# Nanobody design against a flavodoxin-like protein

The target was a flavodoxin-like domain-containing protein from Loigolactobacillus bifermentans.

Target sequence: MYGGTCQFLNQGNTLLVARQIAVALQRPLVALQPVRAYETAYKTVLQRTQQELQQQQLPALKPLPQSLGQVTQLYLGFPVWWGHLPRPVVTFLKQQYALQVTLTPFCTHEGSHFGSTISELKQLVPAAELQPGLAIRGTNAWCAQRAIQHWLKK

Starting nanobody, numbered sequentially: QVQLVESGGGLVQAGGSLRLSCAVSGRTVSTITVGWFRQAPGKEREFVATILRNGGGTLYADSVKGRFTISRDTAKNMVFLQMNSLKIEDTALYYCAVEDPSKLYRLGNPEAYGYWGQGTQVTVSS

Folding the sequences together gives this model.
């Protein structure tokens, strides 16, 4: 049984924050990987992510290494896209039948902070005990160690 | 427009087995997520099992893990629920349903599903 697990959509700035959190907590880092990887070109990613949101798509995920059914604490990291949870994160959460955990969100953003993602998390995982999250502007992800340390201590 | 027809219900002694079938029309069964739910008299619909589209795996309610197996047959365009070691508590009307990807509900919640079958009765006697 895991005492805590960091899960995140594997994207640049969010990955930087997730690595720092995983080191601080001394817990495994598990990436959510869509079957169809996101493109590297910025314009193409913007078009795809907007379309995924507008059409309410559920991108398929590559298999996760282990079941989360016995996890008691989950740190969930994501970039905020168009003010919402990335659609792959929605795919992940919909597949968690009985996720009754302490859920601590963290995100990277370009000005929206969490946007609508907290309300979406409450709807998707209503049994989770949602903890105060950390929102980091993407351009600050490389230097977030102090903010992360403060947040993990309160 | 997706249609679902359940079959295979019936009367069975406790400890016995049944296999339920869900015939799917209007969509290829490998491209949709299909769940089984059950409803006993006077109770809310309860999640039983789900099989994920595109080989994404299966989910089971704790009450049926190890006893029930969900599977699909793409040639017949069907989903099956193999129920072993049946208990009196398994008595219910069993429904299959297809996920609505636009809903922000987990797959154990009936509100995550947009198309429902009519149900097939399973009765477990002592």
């Amino acid at each position: 049984m895991y005492g805590g697990t960091c899960q995140f959509l594997n994207q640049g700035n969010t990955l930087l924050v997730a690595r720092q959190i995983a080191v601080a907590l001394q817990r495994p880092l598990v990436a959510l990987q869509p079957v169809r990887a996101y493109e590297t070109a910025y314009k193409t990613v913007l078009q795809r992510t907007q379309q995924e949101l507008q059409q309410q798509q559920l991108p398929a995920l590559k298999p996760l290494p282990q079941s989360l059914g016995q996890v008691t604490q989950l740190y969930l990291g994501f970039p905020v896209w168009w003010g919402h949870l990335p659609r792959p994160v929605v795919t992940f959460l919909k597949q968690q039948y009985a996720l009754q955990v302490t859920l601590t969100p963290f995100c990277t953003h370009e000005g929206s902070h969490f946007g609508s993602t907290i309300s979406e998390l409450k709807q998707l995982v209503p049994a989770a005990e949602l903890q105060p999250g950390l929102a980091i502007r993407g351009t600050n992800a490389w230097c977030a160690q102090r903010a992360i340390q403060h947040w993990l201590k309160k | 427009q997706v249609q679902l027809v359940e079959s295979g219900g019936g009367l069975v002694q406790a400890g016995g087995s049944l296999r339920l079938s869900c015939a799917v029309s209007g969509r290829t069964v490998s491209t949709i997520t299909v769940g089984w739910f059950r409803q006993a008299p006077g109770k809310e619909r309860e999640f039983v099992a789900t099989i994920l589209r595109n080989g994404g795996g299966t989910l089971y309610a704790d009450s049926v893990k190890g006893r029930f197996t969900i599977s699909r047959d793409t040639a017949k365009n069907m989903v099956f629920l193999q129920m072993n070691s049946l208990k009196i508590e398994d008595t219910a009307l069993y429904y299959c349903a297809v996920e609505d990807p636009s809903k922000l509900y987990r797959l154990g919640n009936p509100e995550a599903y947009g198309y429902w079958g009519q149900g097939t009765q399973v009765t477990v006697s002592s």

All structures and binding effects reported here were predicted by computation, not measured.

## 1. Y105E + R106W

Y105E + R106W was a predicted loss for binding, leaving the starting design as the incumbent. In CDR3, Y105 had made a backbone hydrogen bond to target K94, while R106 hydrogen-bonded to the backbone of target Q96, Y97 and L124. The mutant could not be placed reliably. Tryptophan cannot reproduce arginine's spread of donors, though either change may have been responsible.

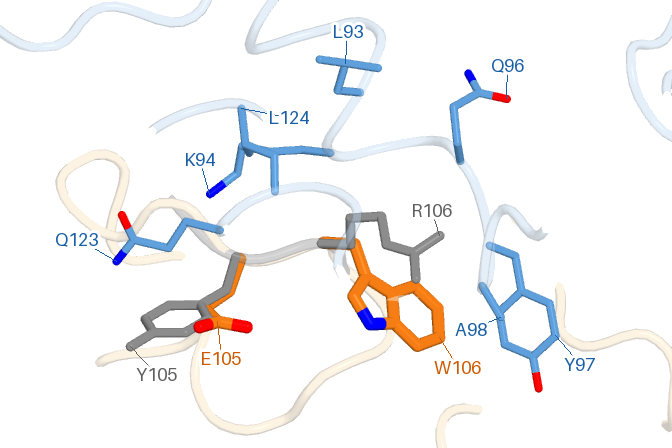
Y105E + R106W near target K94, Q96, Y97 and L124, with old side chains gray, new ones orange and target residues blue. Each close-up shows one of several predicted models, with close polar atoms joined by dashes; the discussion ignores those that don't recur across predictions.

## 2. L104E + Y105F

Against the incumbent, L104E + Y105F was predicted to bind far more weakly. Binder L104 had rested on the target's helical E120, Q123 and L124. No dependable pose emerged, but a carboxylate beside target E120 seemed a likelier problem than losing the tyrosine hydroxyl.

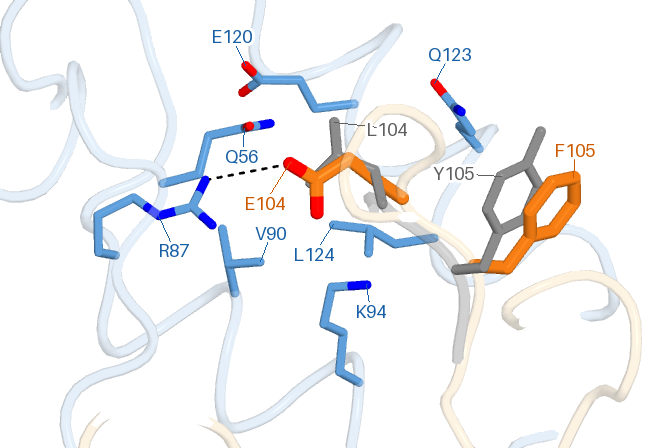
L104E + Y105F near target K94, E120, Q123 and L124.

## 3. K103Y + L107Q

The K103Y + L107Q mutant was classed as strongly affinity-reducing in the prediction. Both CDR3 positions had hydrogen-bonded through their backbones to target K94, and L107 also packed against it. The new arrangement was uncertain, but polar glutamine may have been a poor partner for that lysine's hydrocarbon stem.

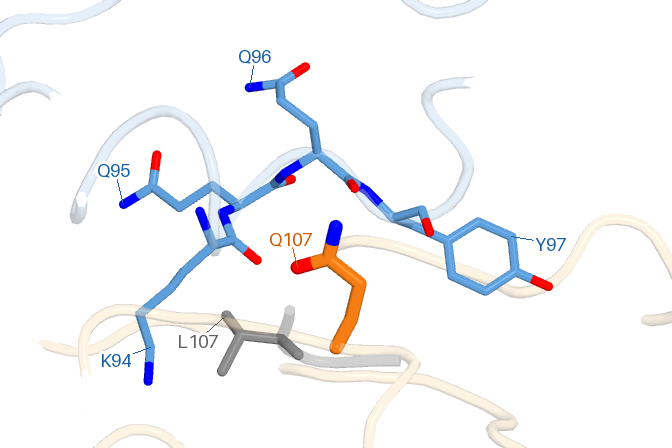
L107Q overlaid on the earlier pose, near target K94 and Q95.

## 4. G108P

With G108P, predicted engagement with the target intensified, and this mutant became the incumbent. Glycine in CDR3 had only grazed target Y97, whereas proline packed against it. Binder R106 gained packing on target Q96, while binder L59 lost its contact with target Q95. Proline probably helped by offering the aromatic ring a nonpolar surface and stiffening the loop.

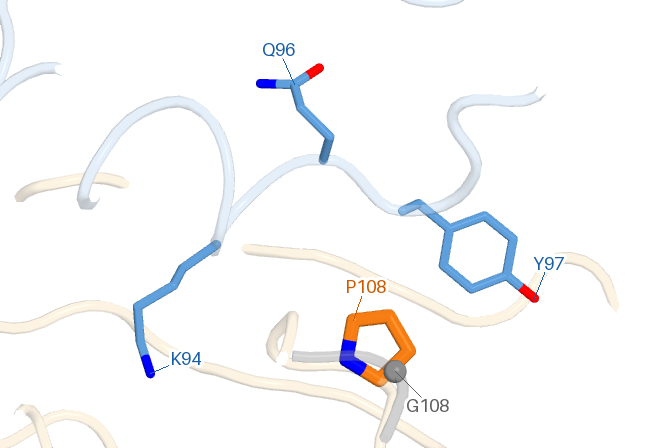
G108P beside target Q96 and Y97.

## 5. G57T + Y105L

After G57T + Y105L, the modelled interface was more stable, and both changes were carried forward. In CDR2, T57 brushed target A60, L61 and Q95, where glycine had made no lasting contact. Binder L105 kept the backbone bond to target K94.

Nearby, binder L52 switched from target Q95 to L58, and binder N54 gained packing on target Q57 and a hydrogen bond to the L58 backbone. Binder E99 and P101 lost packing on target K94 and L58, respectively. A better-seated CDR2 may explain the gain, but neither change was tested alone.

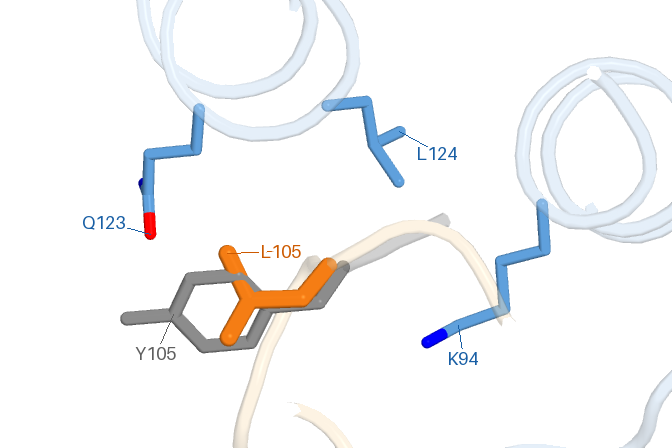
Y105L near target K94, Q123 and L124.

## 6. L105V + P108G

When L105V + P108G was introduced, the predicted verdict for binding was impairment. Binder V105 retained the backbone bond to target K94, but G108 again scarcely reached target Y97, and binder R106 lost packing on target K94 and Q96. This fitted the earlier benefit of proline, although valine may also have contributed.

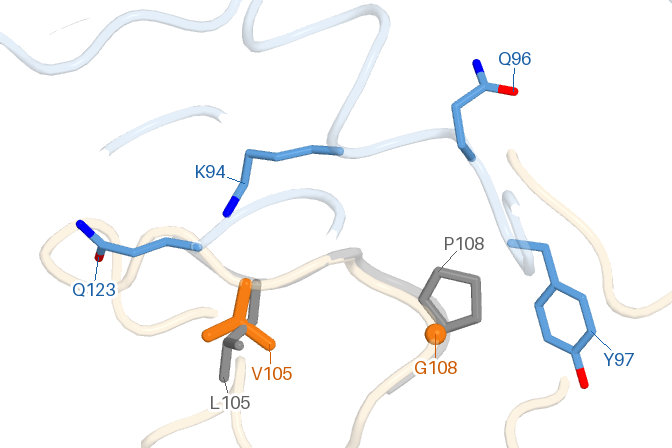
L105V + P108G near target K94, Q96 and Y97.

## 7. N54R + T57V

N54R + T57V was a large predicted loss for binding. These CDR2 changes removed the asparagine bonded to the backbone of target L58, along with the threonine hydroxyl. The complex was left unresolved, but arginine may have been too long for such a close approach to the target loop.

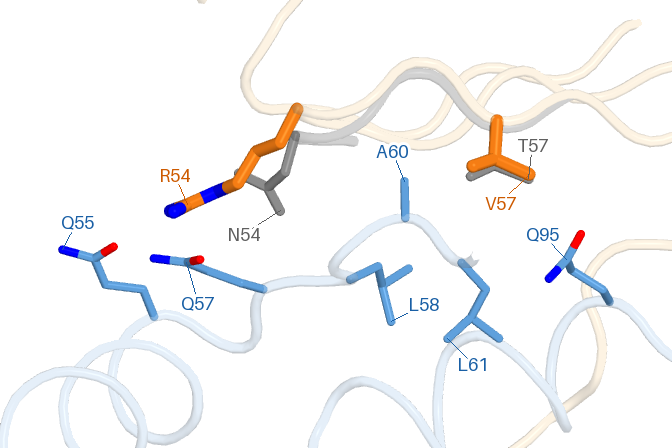
N54R + T57V overlaid on the earlier pose, near target Q57, L58 and A60.

## 8. I32A + R106T

The I32A + R106T mutant was predicted to bind more tightly than the incumbent and replaced it. Binder position 32, in CDR1, made no sustained target contact with either side chain. Binder T106 gave up arginine's bonds to the backbone of target Y97 and L124, but kept packing on K94 and bonded to the Q96 backbone. A compact residue may have been cheaper to immobilize than arginine, though an indirect benefit from alanine remained possible.

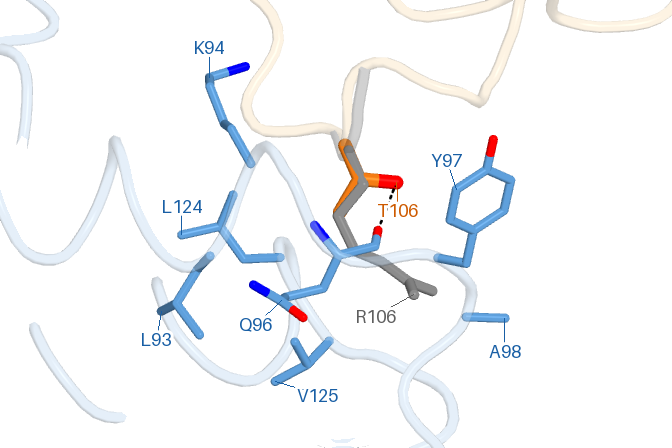
R106T among target K94, Q96, Y97 and L124.

## 9. G55R + T106S

The prediction classed G55R + T106S as sharply affinity-reducing. In CDR2, R55 packed on target A60, which glycine had only skimmed, but neighboring N54 lost its hold on target Q57 and L58. Binder S106 still touched target K94 but lacked the bond to Q96. Arginine may have displaced CDR2, and threonine's methyl may have been needed to orient its hydroxyl.

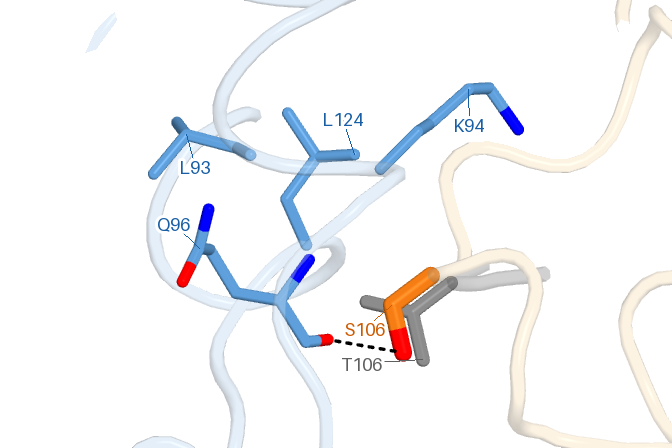
T106S beside target K94 and Q96.

## 10. T57K + L59Q

With T57K + L59Q, predicted engagement faded greatly. In the incumbent, binder L59 was again packed on target Q95, and binder T57 lay lightly against target A60, L61 and Q95. No trustworthy pose was found; longer, more polar side chains may have fitted this CDR2 contact poorly.

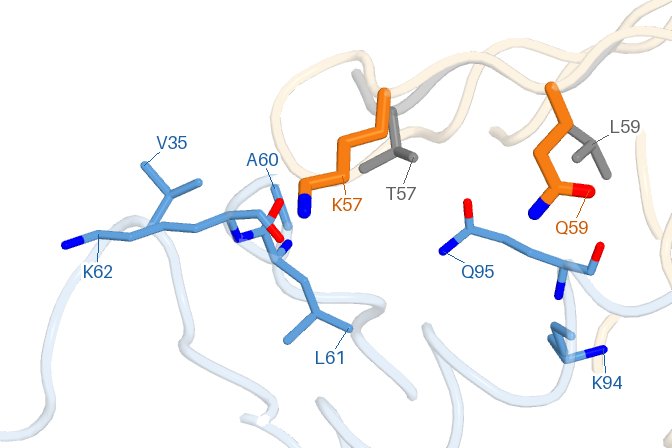
T57K + L59Q overlaid on the earlier pose, near target A60, L61 and Q95.

## 11. L104M + P108F

The interface after L104M + P108F was predicted to be less stable. Binder M104 added target V90 to leucine's contacts, F108 reached target Q96 as well as Y97, and binder P101 gained target Q56. However, binder T106 lost its bond to the target Q96 backbone. The added packing perhaps failed to repay that bond and proline's rigidity.

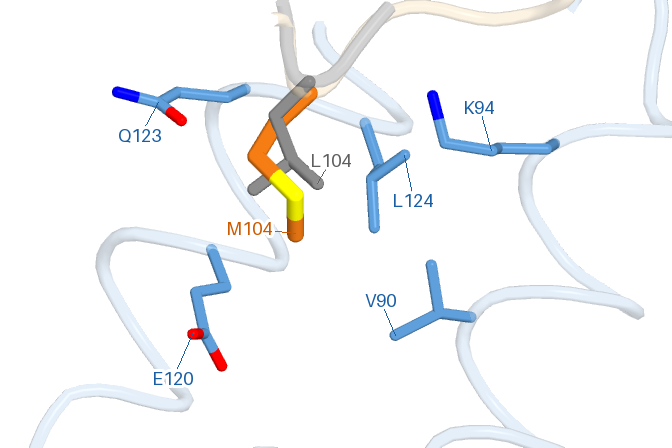
L104M against target V90, E120, Q123 and L124.

## 12. L52Y + T106R

Introducing L52Y + T106R brought severe predicted impairment, with no reliable binding geometry. Binder L52 had packed on target L58, and T106 had bonded to target Q96. Arginine had been accommodated at 106 in earlier designs, so suspicion fell more on the bulky tyrosine in CDR2.

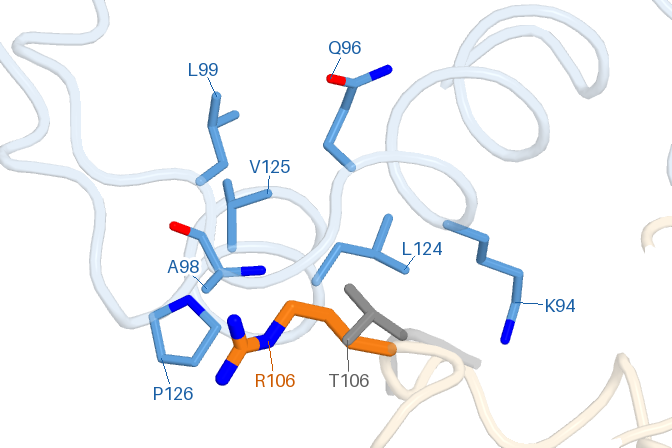
T106R near target K94, Q96 and L124.

## 13. L105K + T106Q

L105K + T106Q was a heavy loss for predicted binding. Both CDR3 positions had contacted target K94, and the mutant's placement was doubtful. The new lysine may have been repelled by it, while glutamine may not have matched threonine's short reach to the target Q96 backbone.

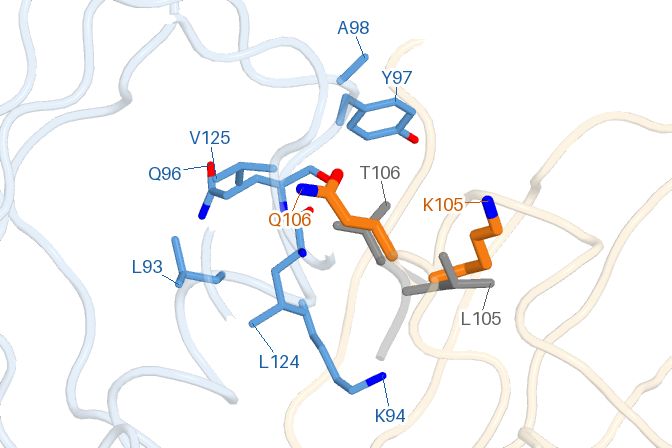
L105K + T106Q overlaid on the earlier pose, near target K94 and Q96.

## 14. L52F + L104A

Compared with the incumbent, L52F + L104A was expected to bind much more weakly. No convincing complex emerged. Alanine removed most of the side chain that had covered target E120, Q123 and L124, and phenylalanine may have crowded target L58. Either could have been costly.

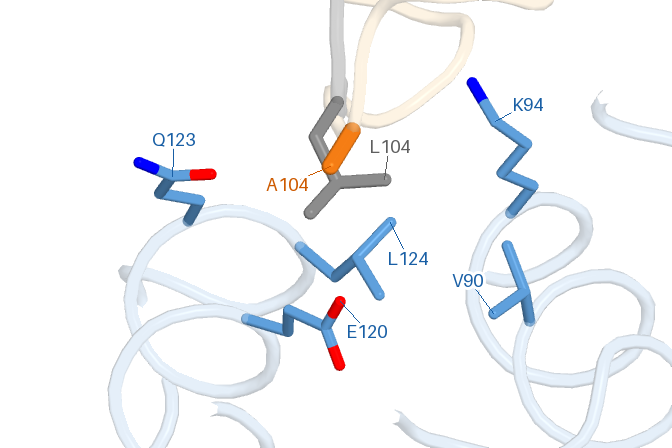
L104A facing target E120, Q123 and L124.

## 15. L105W + T106K

L105W + T106K fell into the strongly affinity-reducing class by prediction, and its pose was unsettled. Lysine replaced the threonine that had bonded to target Q96 and put positive charge near target K94. The bulk of tryptophan may also have disturbed the CDR3 backbone there.

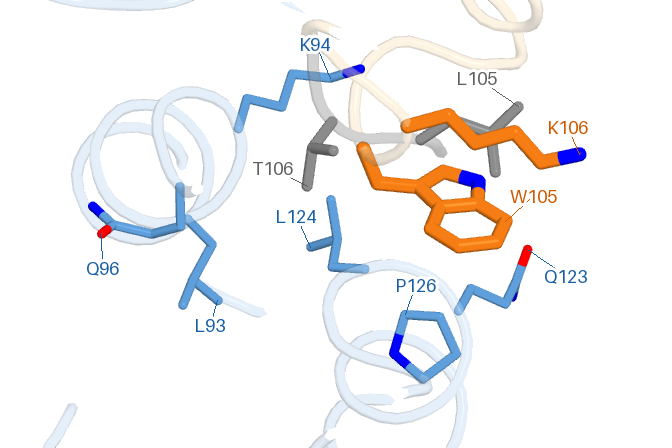
L105W + T106K overlaid on the earlier pose, near target K94, Q96 and L124.

## 16. N54S

With N54S, modelled engagement faded. In CDR2, serine preserved the packing on target Q57 and the bond to the L58 backbone, and even added packing on L58. The contacts therefore did not explain the preference for asparagine.

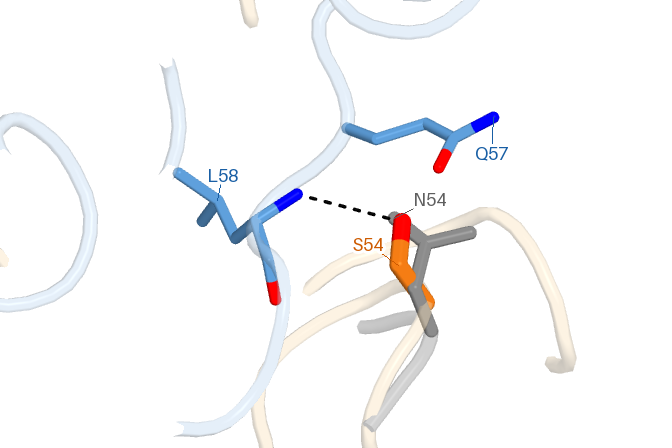
N54S beside target Q57 and L58.

## 17. L52I + P108K

After L52I + P108K, the computed interface was far less stable. Binder I52 kept target L58 and added Q95, while K108 still packed on target Y97, so contacts alone gave no explanation. Losing proline's constraint or branching closer to the CDR2 backbone may have imposed a cost.

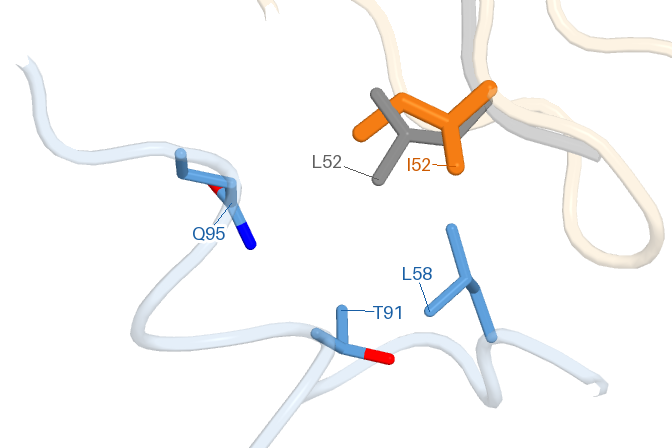
L52I near target L58 and Q95.

## 18. L52I + L107F

For L52I + L107F, the predicted verdict was major impairment, and the incumbent stayed. The mutant could not be positioned with confidence. Phenylalanine may have disrupted the packing and backbone-to-backbone bond between binder 107 and target K94, although isoleucine at 52 was again a suspect.

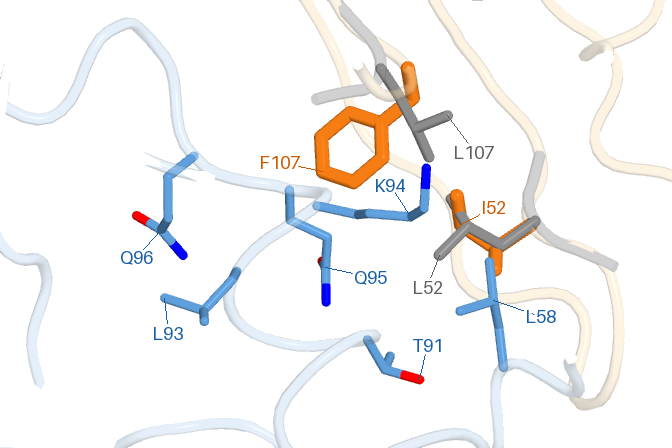
L52I + L107F overlaid on the earlier pose, near target L58, K94 and Q95.

## What the predictions favored

The best design came from mutant 8 and carried I32A + G57T + Y105L + R106T + G108P. It had a confidently modelled interface and was predicted to bind far better than the start.

Final nanobody: QVQLVESGGGLVQAGGSLRLSCAVSGRTVSTATVGWFRQAPGKEREFVATILRNGGTTLYADSVKGRFTISRDTAKNMVFLQMNSLKIEDTALYYCAVEDPSKLLTLPNPEAYGYWGQGTQVTVSS

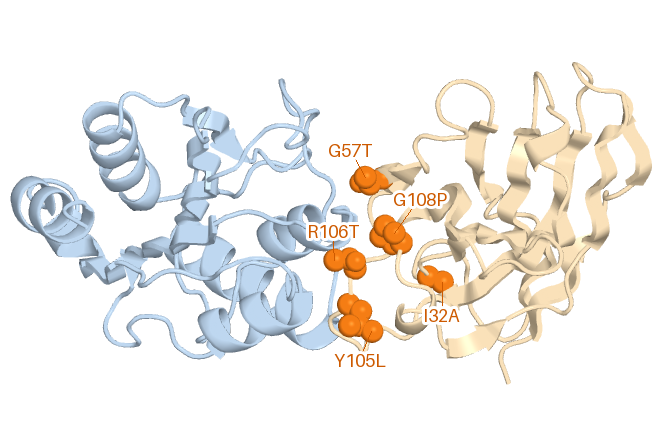
The final complex, with the target pale blue, the binder pale orange and side chains that differ from the start as orange spheres.

The predictions favored a CDR3 built around the target's helical K94, with a salt bridge from binder E99 and backbone hydrogen bonds from binder 103, 105 and 107. Leucine suited binder 104, against target E120, Q123 and L124, and binder 107, against K94. Compact threonine at binder 106 served the target Q96 backbone. Proline at binder 108, against target Y97, was the only gain isolated to one change.

In CDR2, the favored arrangement put L52 and R53 against target L58, N54 on that residue's backbone, and L59 against target Q95, with a small threonine at binder 57. Binder R53 also bonded to the target Q56 backbone but sat near the like charge of target R87.

The predictions argued against replacing binder L52, N54 or P108, shrinking or charging L104, and introducing long basic side chains at binder 54, 55 or 57. Most of these warnings came from paired changes and remained tentative. Extra packing alone was a poor guide, as several mutants gained it and still lost predicted affinity.